The binder covered a largely hydrophobic surface, made of an exposed strand edge, neighbouring helices and a proline-rich loop, on an unannotated protein from an Actinomycetota bacterium.

Target: MLVMVQAEVADRLAAAPGDAAYGAPSVKLQWFMKVSRGANIPRPVFIPVPNVDSGLVFGQRVTPIQTSVSQAQIFRVIDAAFNQRRKMLRSALGAIAGGSAAAEKALIAAGIDPTLRGEMLNIDQYVRLAEALN

Starting 71-residue minibinder: NPPPFAFAIPPEGGEPKSEREVLKELLDSVEKGIKERGKKDPEFKEDLEAFAFILKEFIKELEAEEEEDNQ

The predicted pose of the binder on its target:
């Protein structure tokens, strides 16, 4: 699958952990496919000339991540983390873990620093975290 | 083997479309692709349905961010 859109939208579709545009949809997209950012397309290629660059995004189906937990369980963890994205994970996940102490225990079991924010995790880390919370 | 499917939202001259508008146009193109070609290729349909779902999630996120920024 190939997509051409305005460069800022391409950046959002291909956002990685720590990017400003990285959000819950960014993580969920990585569950379904590998997404990579392609080249920008110079403005003068288009007529009339636009005020923004365009960018390419490549999407490829991936082998499903091996796990004992469901997509719904994984997405619930992602949503919880991003619903309180300004908080560290041990705080953001308290409600679904049964408290901050339980959340911290699960994060450590998954190999994740409990003081990180959810925007710093990739899809593989969210899968391991969902397993630890199950 | 390059993917057989491409979606393009060409930029307009003058003032650019908002990210939300671009994502809505992309979603519309993806949904049309599902309807027109999805019957012939079940894997293609499944991949595009997942992408359409995520595009809706991106649009919701942007609408929430715009509302928050206005407060």
């Amino acid at each position: 699958m190939l997509v051409m859109v305005q460069a800022e939208v391409a950046d959002r579709l291909a956002a990685a952990p720590g990017d400003a545009a990285y959000g819950a949809p960014s993580v969920k997209l990585q569950w379904f496919m590998k997404v990579s950012r392609g080249a920008n397309i110079p403005r003068p290629v288009f007529i009339p000339v636009p005020n923004v660059d365009s960018g390419l995004v490549f999407g490829q189906r991936v082998t499903p991540i091996q796990t004992s937990v469901s997509q719904a369980q994984i997405f619930r963890v992602i949503d919880a983390a991003f619903n309180q994205r300004r908080k560290m994970l041990r705080s953001a996940l308290g409600a679904i873990a049964g408290g901050s102490a339980a959340a911290e225990k699960a994060l450590i079991a998954a190999g994740i620093d409990p003081t990180l924010r959810g925007e710093m995790l990739n899809i593989d880390q969210y899968v391991r975290l969902a397993e630890a919370l199950n | 083997n390059p993917p057989p499917f491409a979606f393009a939202i060409p930029p307009e001259g003058g003032e650019p479309k908002s990210e939300r508008e671009v994502l809505k146009e992309l979603l519309d193109s993806v949904e049309k692709g599902i309807k027109e070609r999805g019957k012939k290729d079940p894997e293609f349909k499944e991949d595009l349905e997942a992408f359409a779902f995520i595009l809706k999630e991106f649009i919701k996120e942007l609408e929430a961010e715009e509302e928050e920024d206005n407060q």

The binder's strand paired with the target's at Leu2 and Met4, and its two helices lay alongside. All structures and binding effects described here were computed, not measured.

## Mutant 1

F7V/E15K/L23F left predicted affinity about level with the starting design, which remained the baseline. In the binder's strand, Val7 kept the backbone hydrogen bonds and traded target Met1 for Val3. In the first helix, Phe23 reached beyond target Val9 to Arg12 and Leu13. Loop position 15 still only grazed target Asn51.

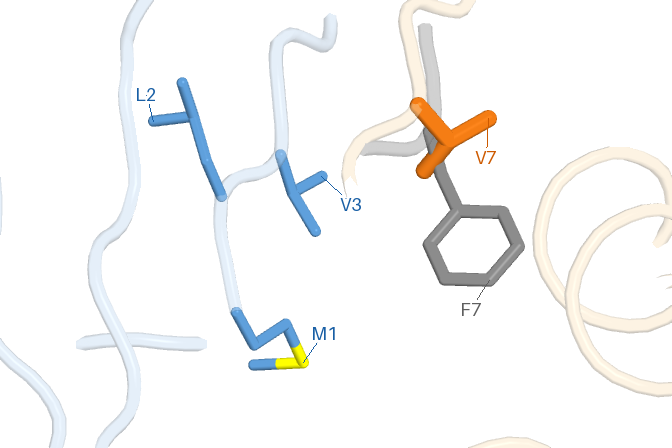
F7V beside target Met1, Leu2 and Val3, with the old side chain gray, the new one orange and target residues blue. The close-ups each come from a single predicted structure, whose polar contacts are dashed; the text follows the consensus of the predictions, so the two can differ.

## Mutant 2

I9M/A50Y/L62Y was expected to weaken the complex greatly. Strand residue Met9 and second-helix Tyr62 kept their predecessors' partners, while Tyr50 added target Arg61 to its Phe32 contact. Binder Ile54 lost target Pro25, but the contacts did little to explain so large a drop.

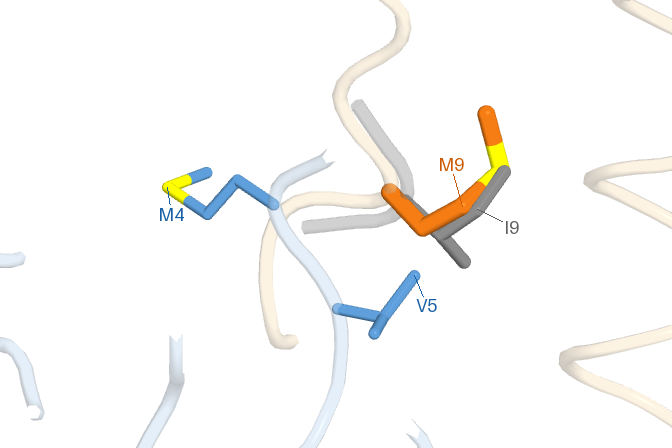
I9M beside target Met4 and Val5.

## Mutant 3

The modelled interaction of L23F/A50R kept roughly the baseline's strength. Phe23 again spread across target Val9, Arg12 and Leu13, and Arg50 met target Phe32 as alanine had. The broader contact brought no clear benefit, and neither substitution was kept.

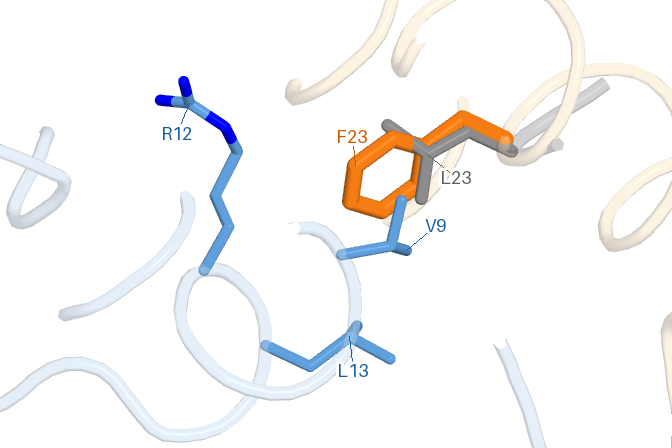
L23F beside target Val9, Arg12 and Leu13.

## Mutant 4

F7V/G13P/A50R was predicted to be a better binder and became the baseline. Val7 touched target Val3, and Arg50 lay against target Phe32 despite the nearby positive charge of Arg61. Pro13 settled against target Pro48, which glycine had only brushed. Proline may have helped by stiffening the binder's loop, since the other two substitutions had appeared in neutral mutants, but it was never tested alone.

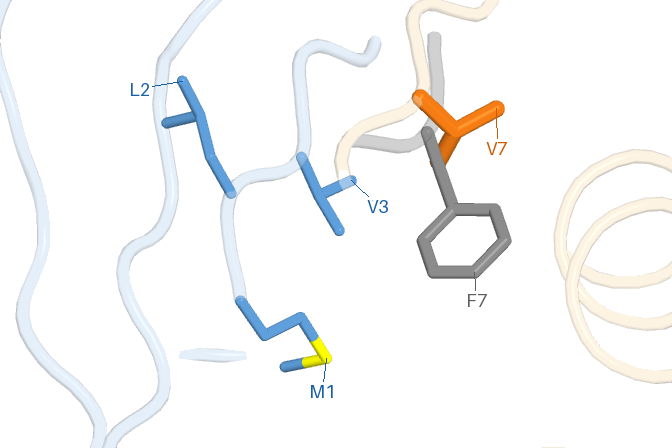
F7V beside target Met1, Leu2 and Val3.

## Mutant 5

On this prediction, P4V/L26W/D47L made binding much weaker. Val4 lost a marginal contact with target Met1, and Leu47 could not retain the salt bridge to target Arg61. Trp26 reached target Leu13, but binder Val22 and Leu23 lost contacts, suggesting that the bulky indole displaced the first helix.

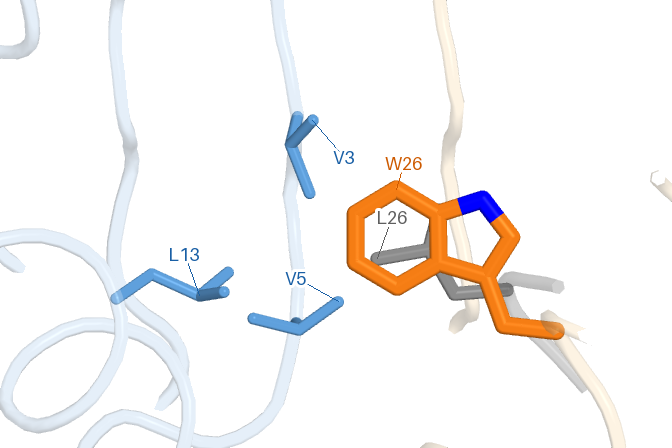
L26W beside target Val3, Val5 and Leu13.

## Mutant 6

The computed interface of L23I/I54F was far poorer than the baseline's. Ile23 scarcely reached target Val9. In the second helix, Phe54 added target Leu13 to the Pro25, Lys28, Leu29 and Phe32 patch that isoleucine had covered. Either the ring crowded this patch or the branched Ile23 fitted badly, or possibly both.

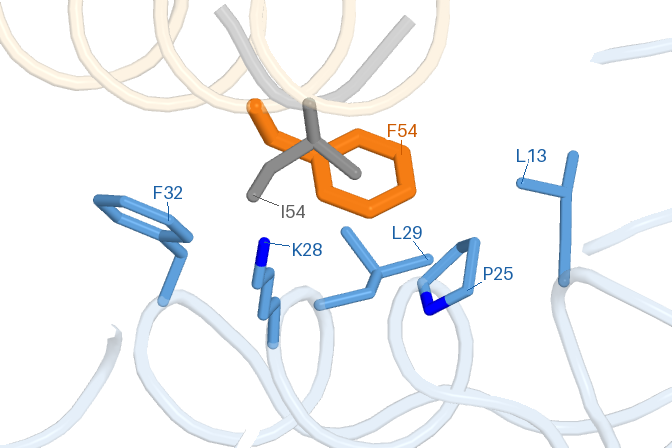
I54F beside target Leu13, Pro25, Lys28, Leu29 and Phe32.

## Mutant 7

V7I/E57D lowered predicted affinity. Ile7 preserved the strand pairing but lost target Val3. The shorter Asp57 still formed a salt bridge with target Lys28, while binder Phe53 lost target Phe75. The cost may therefore have come from packing, since the charges were unchanged.

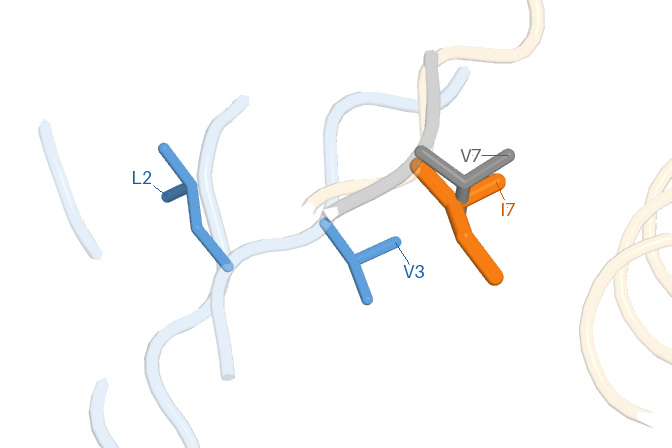
V7I beside target Leu2 and Val3.

## Mutant 8

E19S/R50K/I54Q was expected to weaken the complex sharply. In the first helix, Ser19 gave up the salt bridge to target Arg12 and packing against Val9, gaining a hydrogen bond to Glu8. Lys50 retained target Phe32. Gln54 lost target Pro25 and put a polar amide against Leu29 and Phe32, probably a poor match.

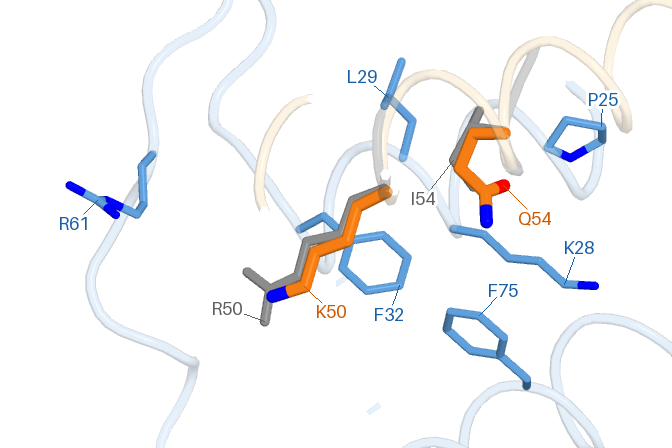
I54Q and R50K beside target Pro25, Lys28, Leu29, Phe32, Arg61 and Phe75.

## Mutant 9

The modelled interaction of P11E/P13G/F53Y lost a great deal of strength. Glu11 kept target Pro50 but lost Phe46, Gly13 let go of target Pro48, and Tyr53 only skimmed target Phe75 and Phe32. Removing both prolines plausibly loosened the binder's loop, though the tyrosine could share the blame.

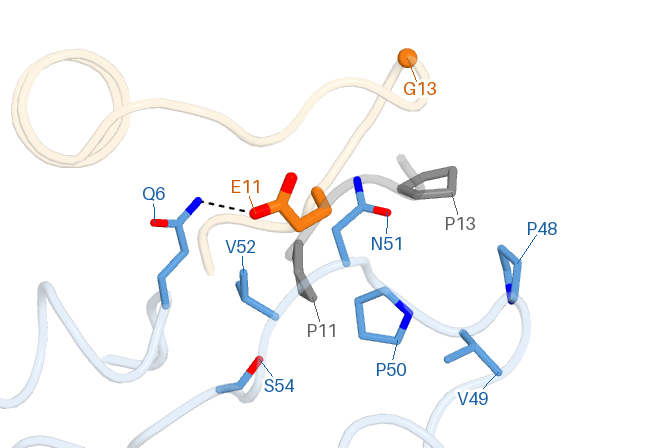
P11E and P13G beside the target's Pro48–Val52 loop, Gln6 and Ser54.

## Mutant 10

A6L/F58Y was predicted to be a poorer binder. Strand residue Leu6 made fuller contact with target Leu2, and Tyr58 hydrogen-bonded to the backbone of target Arg12. However, position 58 lost target Ser26, binder Val7 lost target Val3, and binder Leu62 lost target Arg12. The new bond apparently did not repay the disturbed packing.

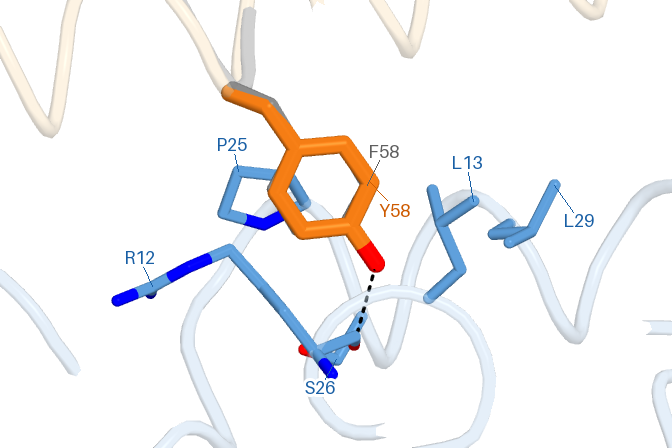
F58Y beside target Arg12, Leu13, Pro25, Ser26 and Leu29.

## Mutant 11

With P11K/R50E/I54M, predicted binding became much weaker. Lys11 exchanged target Phe46 for Gln6, while Glu50 formed no salt bridge with target Arg61. Met54 kept isoleucine's partners, but binder Phe53 lost target Phe75. More flexible side chains at positions 11 and 54 may both have been costly.

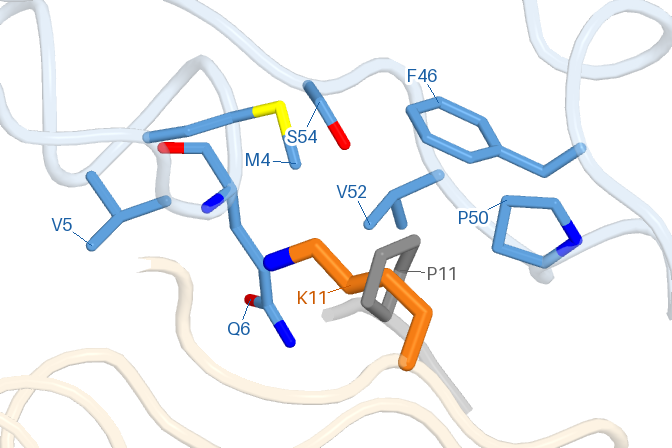
P11K beside target Gln6, Phe46, Pro50 and Val52.

## Mutant 12

The computed interface of L23F/D47E improved on the baseline, and both substitutions were carried forward. Phe23 added target Arg12 and Leu13, and binder Phe51 also reached that leucine. The longer Glu47 kept the salt bridge to target Arg61 while touching Met1, although binder Glu46 lost its own bridge. Since L23F had featured in two neutral mutants, the gain may have depended on Glu47 or the changed background.

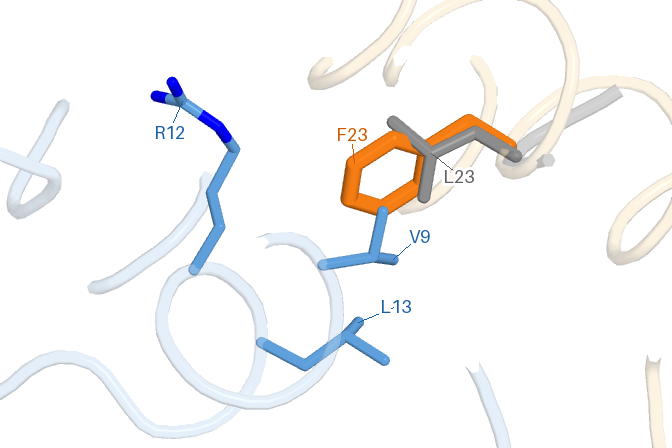
L23F beside target Val9, Arg12 and Leu13.

## Mutant 13

I9Y/F23L sent predicted affinity steeply down. Leu23 retreated to target Val9 alone, and binder Phe51 lost target Leu13. Tyr9 retained the contacts with target Met4 and Val5, but binder Phe5 lost target Met1, hinting that the ring sat awkwardly in the paired strand.

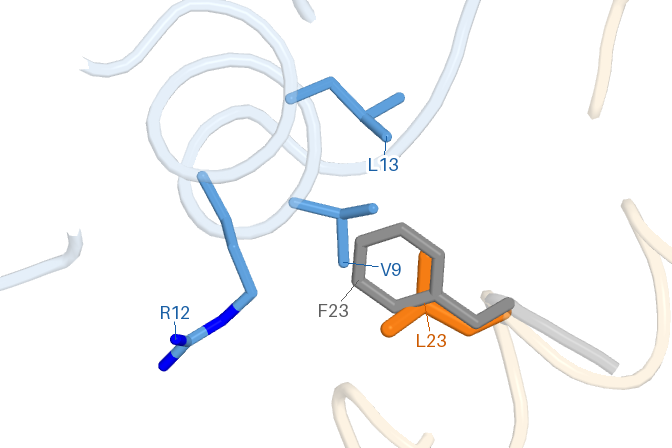
F23L beside target Val9, Arg12 and Leu13.

## Mutant 14

R50T/E57A was expected to leave the complex essentially unchanged and was not kept. Thr50 still touched target Phe32, and binder Glu46 regained its bridge to target Arg61. Ala57 retained target Pro25 but shed both the Lys28 salt bridge and the like charge near Asp79, effects that may have cancelled.

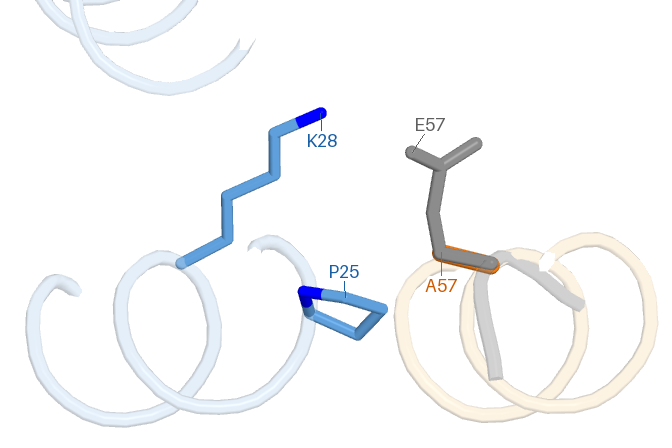
E57A beside target Pro25 and Lys28.

## Mutant 15

The modelled interaction of F23L/E47D/R50A lost strength against the baseline. Leu23 gave up target Arg12 and Leu13, Asp47 kept target Arg61 but lost Met1, and Ala50 stayed against target Phe32. The drop was milder than in mutant 13, which shared F23L, suggesting that Tyr9 had carried a cost of its own.

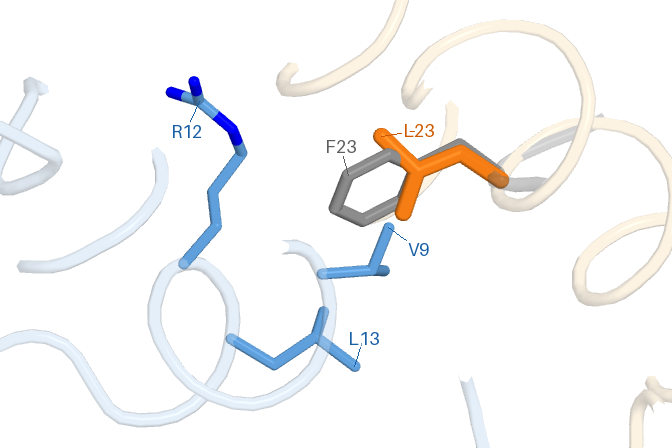
F23L beside target Val9, Arg12 and Leu13.

## Mutant 16

F23M/F53M/E57Q was predicted to be on par with the baseline, which stood. Met23 retained target Val9 and Leu13, Met53 switched from target Phe75 to Phe32, and Gln57 replaced the salt bridge to target Lys28 with a hydrogen bond. These sites seemed to need neither aromatic rings nor charge.

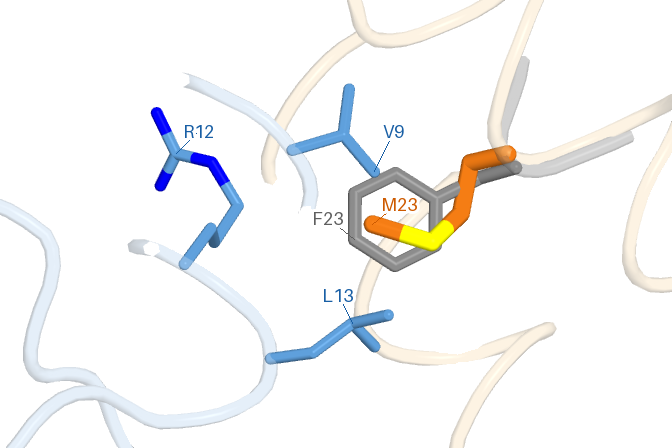
F23M beside target Val9, Arg12 and Leu13.

## Mutant 17

On this prediction, I9Y/E19W/E57W made binding far weaker, and the binder shifted on the target. Tyr9 lost its backbone hydrogen bond to target Met4. Trp19 lay against target Arg12 and Pro25, and Trp57 against target Phe32 and Phe75, each in place of a salt bridge. The combined bulk probably could not fit the original arrangement.

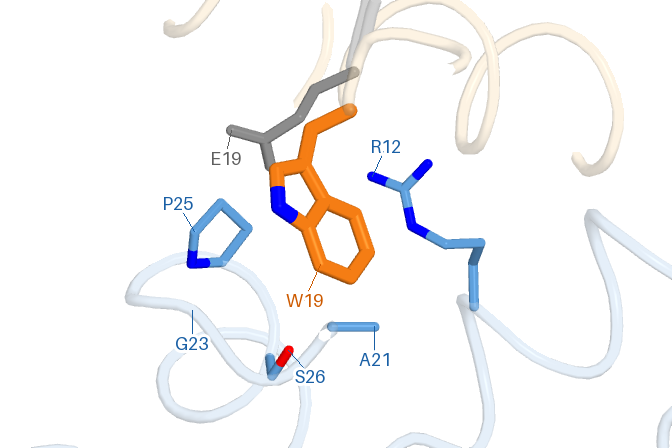
E19W beside target Arg12, Ala21, Gly23, Pro25 and Ser26, with the old binder laid onto the new pose.

## Mutant 18

The computed interface of V7M/E12Y/L26F was much worse than the baseline's. Met7 lost target Val3, and Tyr12 in the loop only grazed target Pro50 and Asn51. Phe26 reached target Leu13 while binder Phe51 lost it. As with Trp26, a ring here may have crowded its neighbours.

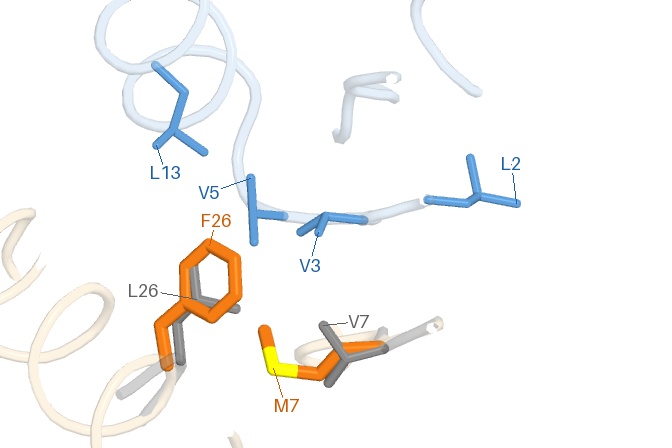
V7M and L26F beside target Leu2, Val3, Val5 and Leu13.

## What the predictions favored

The best design was mutant 12, which carried F7V/G13P/L23F/D47E/A50R relative to the start. It was predicted to bind far better than the starting design, with a confidently modelled interface.

Final sequence: NPPPFAVAIPPEPGEPKSEREVFKELLDSVEKGIKERGKKDPEFKEELERFAFILKEFIKELEAEEEEDNQ

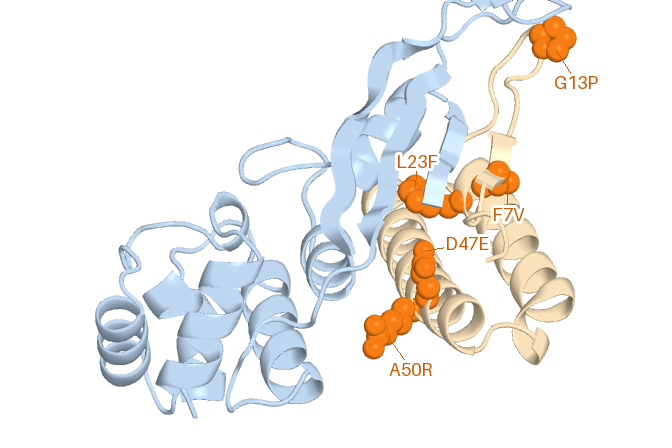
The final complex, with the target pale blue, the binder pale orange and side chains that differ from the start as orange spheres.

Because substitutions came in groups, individual preferences remained inferences. The predictions favored a binder strand paired with target Leu2 and Met4, carrying compact Val7 and Ile9, followed by Pro11 and Pro13 against target Phe46, Pro48 and Pro50. The helices did best with a closely fitted hydrophobic core: phenylalanine or methionine at position 23 reaching target Leu13, Leu26 against target Val3, Ile54 against target Leu29 and Phe32, and Phe51 and Phe58 alongside. Around this core, binder Glu19 and Glu61 paired with target Arg12, and binder Glu47 with target Arg61.

Binder position 50 tolerated alanine, threonine or arginine, and position 57 did without its charge. The predictions argued against aromatic rings at positions 9 and 26, replacing Ile54 or Pro11, and removing the acids at positions 19 and 47. Extra bulk that gained a contact while displacing others was generally disfavored.